The target is an ArnR1-like winged helix-turn-helix domain-containing protein.

Target sequence: MREDIPISERVLQTLHNLCATAPDLARRSEELARFLQLDMAEVERILEEYGCEGYVECYTNAEGGKRFYLTGKGIIKVCALFT

Starting minibinder: SNSLGVSKEQFIRILEFTTIALLIATRGRISESTLRYRVAEWVRQPGEIPVSEREIRRIVRRAIRKYQ

Predicted starting complex, target first:
Amino acid sequence: MREDIPISERVLQTLHNLCATAPDLARRSEELARFLQLDMAEVERILEEYGCEGYVECYTNAEGGKRFYLTGKGIIKVCALFT
Amino acid sequence: SNSLGVSKEQFIRILEFTTIALLIATRGRISESTLRYRVAEWVRQPGEIPVSEREIRRIVRRAIRKYQ
Repeated sequence: MREDIPISERVLQTLHNLCATAPDLARRSEELARFLQLDMAEVERILEEYGCEGYVECYTNAEGGKRFYLTGKGIIKVCALFT
Repeated sequence: SNSLGVSKEQFIRILEFTTIALLIATRGRISESTLRYRVAEWVRQPGEIPVSEREIRRIVRRAIRKYQ
């Protein structure tokens, strides 16, 4: 599609494509890294930055694993970029 | 919101599209009331474009119809 899409925006797009849009649908950073073929540390840095801007939130399940999902603000952001 | 560069009409389409995606991801195993709650949260979180409860119900019902 677009090879020049910034890596950070590809992270948002991947979250939306995986329907990571609520705490119970949140996805782990290593899963996102596999889909994007990116370093997990870079994906986690990007998720943290989007978290600071309110586009992404973290959910920790009962087993203590960290997962990430798009907020409503994040959903608007990604859909405005790619629709 | 104006800060996000989308009109209310576009926002409603985004909400419907995302609701359909959620229905597909859950194989339709998500209740209408849970869908309404999810959409309401997506509206509230940015907080800049108001969408009424009646509009939310319509978005969810349209999404369910399109999914079926």

All structures and binding effects described here are computed; none are measured.

What happens when the binder takes three edits: isoleucine 14 to threonine, threonine 18 to asparagine and tryptophan 42 to leucine? Ile14 touches target Cys79, Thr18 hydrogen-bonds to target His16, and Trp42 to target Thr21's backbone.

Result: The variant ranks lower than the start, which remains the running best. It has no reliable pose, and no single edit can be blamed.

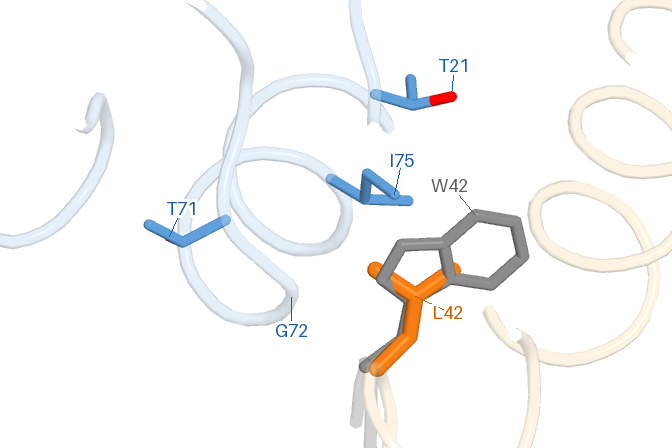
Tryptophan 42 to leucine near target Thr21 and Ile75, with the old side chain gray, the new orange and target residues blue. Each close-up shows one of several predicted models, with close polar atoms joined by dashes; the text follows the consensus of the predictions, so the two can differ.

What about isoleucine 14 to methionine alone, where the binder's first helix meets target Cys79?

Result: Predicted binding is weaker, and the binder's placement is uncertain. This spot may prefer a compact, branched side chain to a long, flexible one.

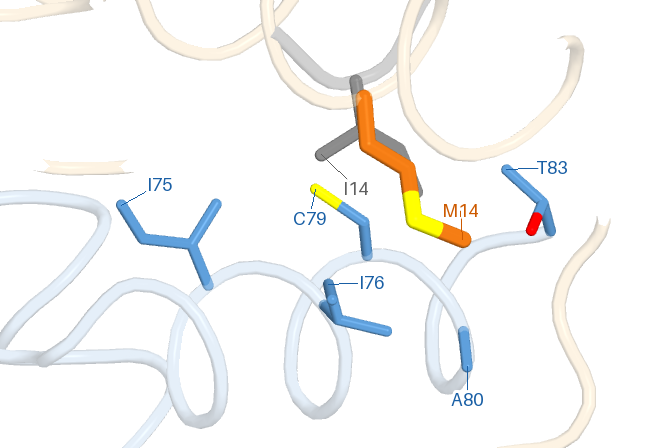
Isoleucine 14 to methionine beside target Ile75, Ile76 and Cys79.

How does proline 46 to valine fare? In the binder's second helix, Pro46 rests against target Gly72, Lys73 and Ile76.

Result: The modelled interface improves greatly, making this the running best. Valine keeps those contacts, and binder Phe17 now reaches target Cys79. Removing proline's backbone constraint may let the helix settle better.

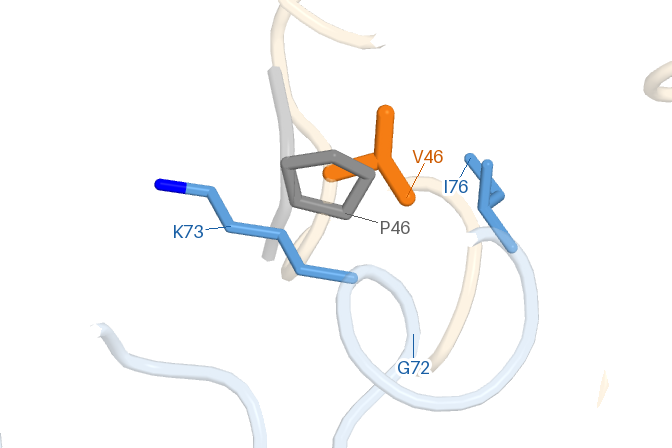
Proline 46 to valine beside target Gly72, Lys73 and Ile76.

What follows from valine 6 to isoleucine, isoleucine 14 to histidine and valine 46 to phenylalanine? Both valines touch target Ile76, while Ile14 meets target Cys79.

Result: This scores far below the running best, with no dependable pose. Crowding or added polarity at a hydrophobic patch could be responsible.

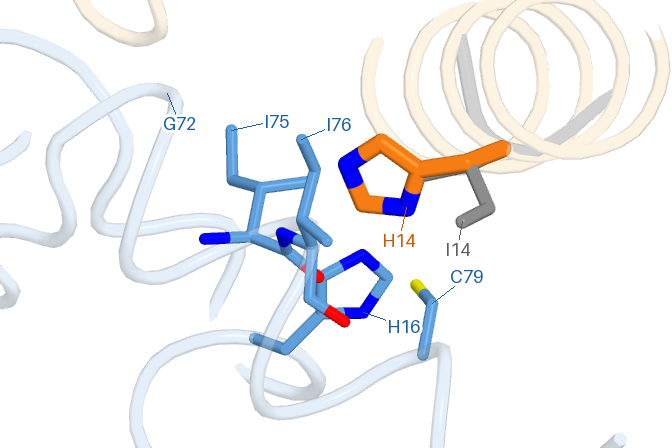
Isoleucine 14 to histidine, laid onto the earlier pose, near target Ile75, Ile76 and Cys79.

And isoleucine 14 to leucine, threonine 18 to leucine and valine 46 to glutamine? The existing residues contact target Cys79, His16 and Ile76, respectively.

Result: The design is a far poorer predicted binder and cannot be placed reliably. Leucine's side chain cannot hydrogen-bond to target His16, one possible cause among several.

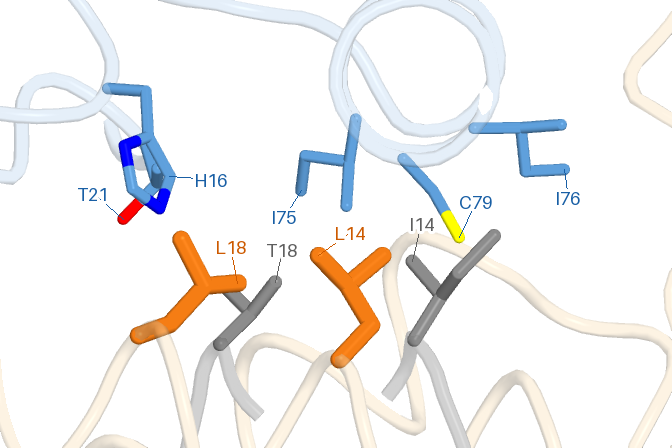
Isoleucine 14 and threonine 18 to leucine, near target His16, Ile75 and Cys79.

Does threonine 26 to lysine matter? Thr26, in the binder's first helix, has no consistent contact with the target.

Result: Predicted binding is much weaker. The lysine only grazes target Leu25, and the contacts do not explain the drop.

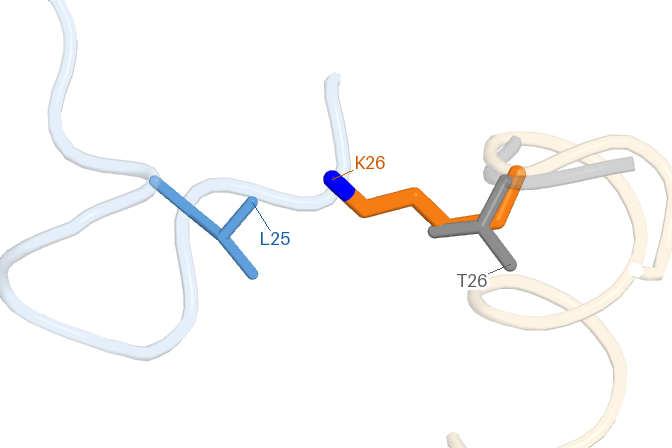
Threonine 26 to lysine beside target Leu25.

What do leucine 4 to threonine, arginine 38 to lysine and tryptophan 42 to arginine do? Leu4 touches target Ile76, Arg38 forms a salt bridge with target Asp24, and Trp42 covers target Thr21, Gly72 and Ile75.

Result: The variant ranks far lower, without a trustworthy pose. Replacing two hydrophobic side chains with polar ones plausibly undermines the packing.

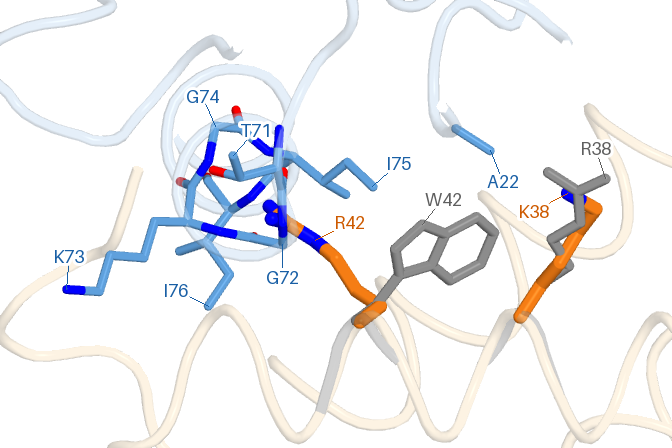
Tryptophan 42 to arginine and arginine 38 to lysine, overlaid on the earlier pose, near target Ala22, Gly72 and Ile75.

How about alanine 25 to lysine, where the binder's first helix rests on target Cys19?

Result: This step scores above the running best and replaces it. Lys25 touches target Leu18 as well as Cys19, and binder Phe17 gains target Phe82. The added packing may outweigh repulsion from nearby target Arg27.

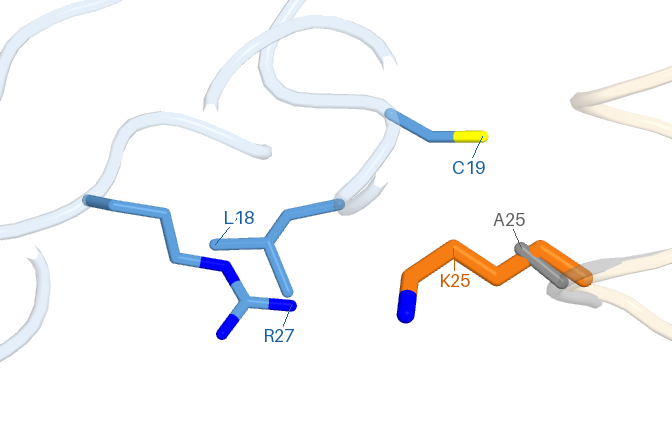
Alanine 25 to lysine beside target Leu18, Cys19 and Arg27.

Does glutamine 10 to glutamate matter, at a first-helix position without a lasting target contact?

Result: The ranking is about unchanged, and the edit is not kept. Glu10 also finds no steady partner, and binder Phe17 loses target Phe82 at no evident cost.

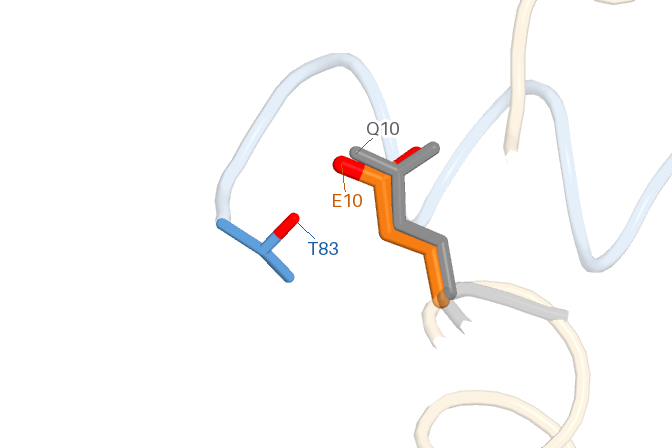
Glutamine 10 to glutamate, shown with target Thr83.

What comes of threonine 18 to glutamine, alanine 21 to arginine and arginine 38 to isoleucine? Thr18 contacts target His16 and Ile75, Ala21 brushes target Cys19, and Arg38 meets target Ala22, Asp24 and Leu25.

Result: Predicted binding is stronger, and all three edits carry forward. Gln18 keeps threonine's contacts, while Arg21 lies against target His16 and hydrogen-bonds to its backbone. Ile38 retains only target Ala22, and binder Ile14 and Phe17 lose some packing. The new hydrogen bond may offset the lost salt bridge, though no edit is tested alone.

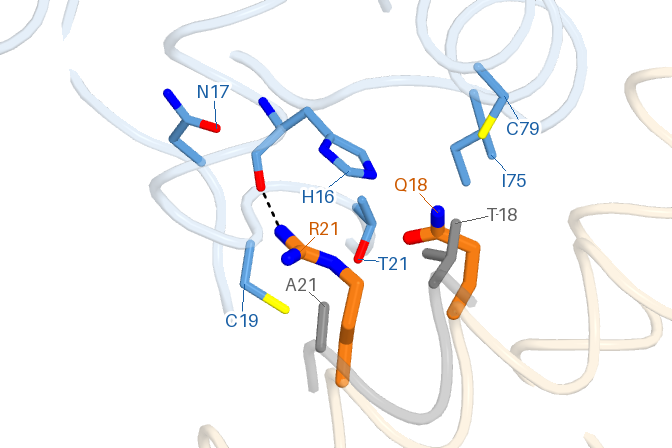
Threonine 18 to glutamine and alanine 21 to arginine, near target His16, Cys19 and Ile75.

What is the effect of glutamine 18 to asparagine, shortening the side chain that meets target His16 and Ile75?

Result: It scores about level, so glutamine stays. Asn18 keeps the hydrogen bond and packing, suggesting either amide fits, and binder Phe17 regains target Cys79.

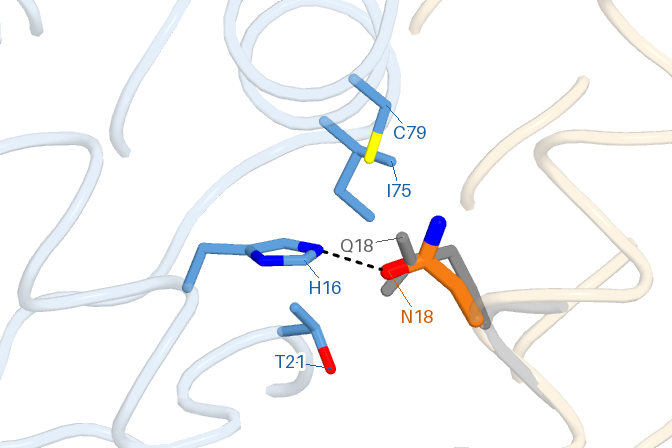
Glutamine 18 to asparagine beside target His16 and Ile75.

How do isoleucine 14 to valine, leucine 22 to threonine and valine 46 to serine fare? Ile14 touches target Cys79, Leu22 target Cys19, and Val46 target Gly72, Lys73 and Ile76.

Result: The modelled interface deteriorates. Val14 holds its contact, but Thr22 and Ser46 only skim the target, and binder Val6 loses target Ile76. Thinner hydrophobic packing is a likely reason.

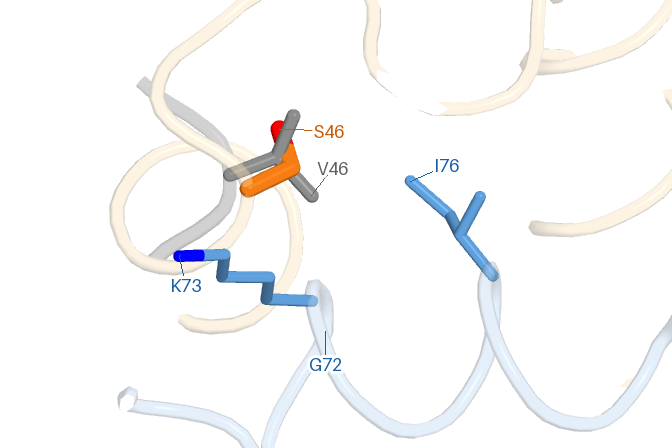
Valine 46 to serine beside target Gly72, Lys73 and Ile76.

What about valine 46 to alanine alone, facing target Gly72, Lys73 and Ile76?

Result: Predicted binding is much the same, and valine stays. Alanine hardly reaches these residues, suggesting the earlier gain owes more to removing proline than to valine's bulk.

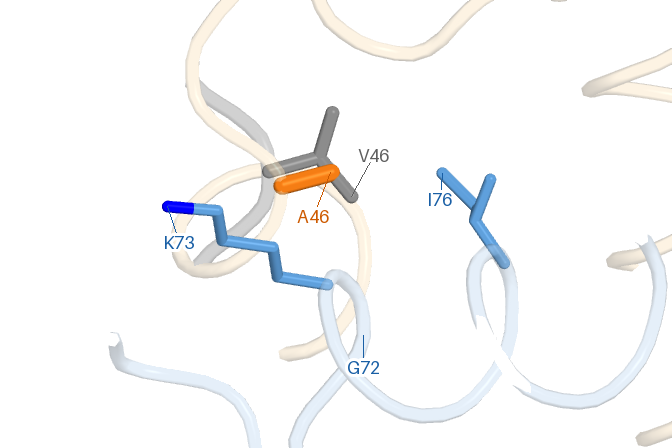
Valine 46 to alanine beside target Gly72, Lys73 and Ile76.

Where does glutamine 45 to lysine rank? From the binder's second helix, Gln45 leans on target Thr71 and hydrogen-bonds to target Gly72's backbone.

Result: It ranks far lower. Lys45 still touches target Thr71 and gains a salt bridge with target Glu57, but the backbone bond disappears and binder Val46 loses target Lys73. The charge pair apparently cannot replace glutamine's precise fit.

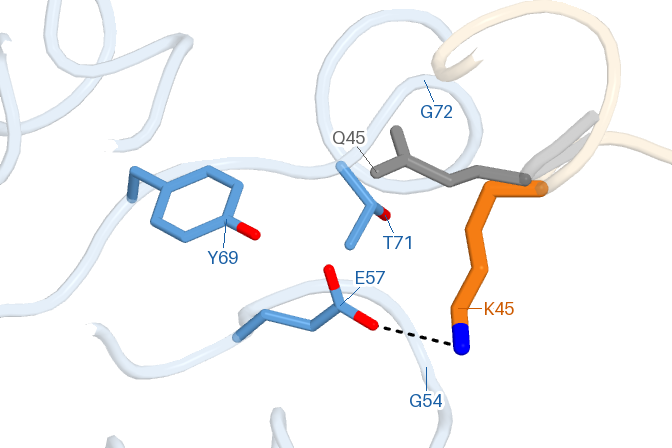
Glutamine 45 to lysine near target Glu57, Thr71 and Gly72.

What happens with leucine 4 to glycine, phenylalanine 11 to glutamine and glutamine 18 to methionine? Leu4 and Phe11 press against target Ile76, and Gln18 hydrogen-bonds to target His16.

Result: Predicted binding is far weaker, and no clear pose emerges. Both the hydrophobic cover and the hydrogen bond probably suffer.

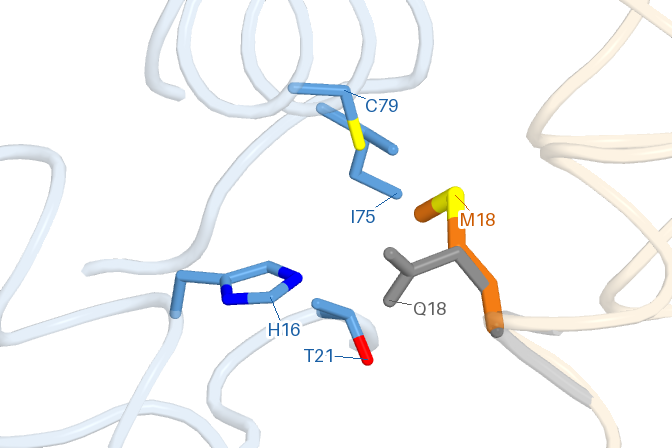
Glutamine 18 to methionine, superimposed on the earlier pose, near target His16 and Ile75.

And isoleucine 14 to methionine, arginine 21 to methionine and lysine 25 to leucine? These positions contact target Cys79, His16 and Cys19, respectively.

Result: The combination scores far below the running best, with its placement unresolved. Met14, unfavorable alone in an earlier step, may contribute, as may losing arginine's hydrogen bond.

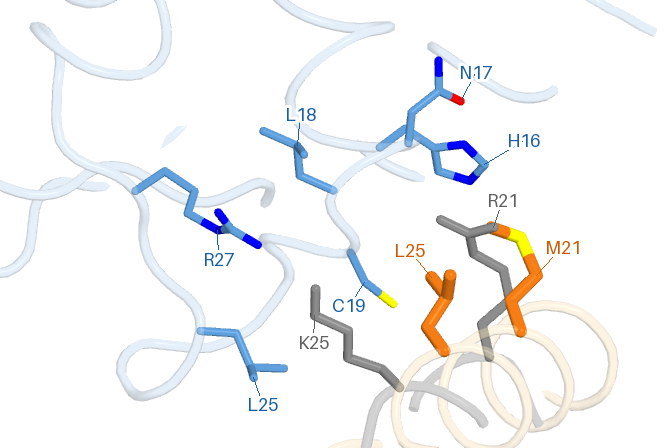
Lysine 25 to leucine and arginine 21 to methionine, near target His16, Cys19 and Arg27.

How does leucine 4 to phenylalanine fare, in the binder loop touching target Ile76?

Result: It ranks about equally, and leucine stays. Phe4 touches target Ile76 and Lys73 while binder Val46 loses the latter, perhaps an even trade.

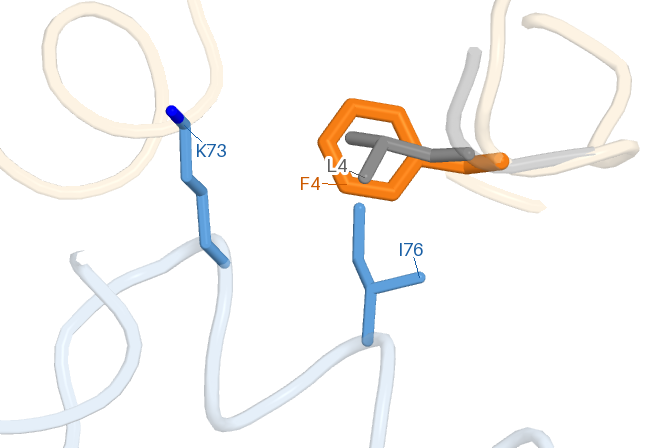
Leucine 4 to phenylalanine beside target Lys73 and Ile76.

The overall best is a far better predicted binder than the start, with a confidently modelled interface. It carries proline 46 to valine, alanine 25 to lysine, threonine 18 to glutamine, alanine 21 to arginine and arginine 38 to isoleucine.

Final sequence: SNSLGVSKEQFIRILEFQTIRLLIKTRGRISESTLRYIVAEWVRQVGEIPVSEREIRRIVRRAIRKYQ

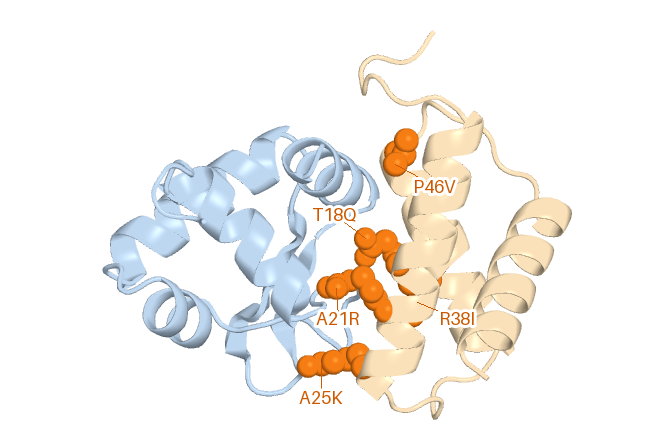
The final complex, with the target pale blue, the binder pale orange and side chains differing from the start as orange spheres.

The predictions favor hydrophobic cover over target Ile75, Ile76 and Cys79, supplied by binder Leu4 or Phe4, Val6, Phe11, Ile14 and Trp42. Binder position 46 suits valine or alanine. Around target Cys19, the favored design places Leu22 and the long side chain of Lys25.

They also favor specific hydrogen bonds: binder Gln45 to target Gly72's backbone, Gln18 or Asn18 to target His16, and Arg21 and Trp42 to the backbones of target His16 and Thr21. The salt bridge from binder position 38 appears dispensable in this setting. Binder positions 6, 11, 21, 22, 38 and 42 change only in combinations, so their individual roles are less certain.

On the binder, the predictions argue against methionine at 14, lysine at 26 or 45 and proline at 46, and more tentatively against polar replacements for the hydrophobic side chains facing target Ile76.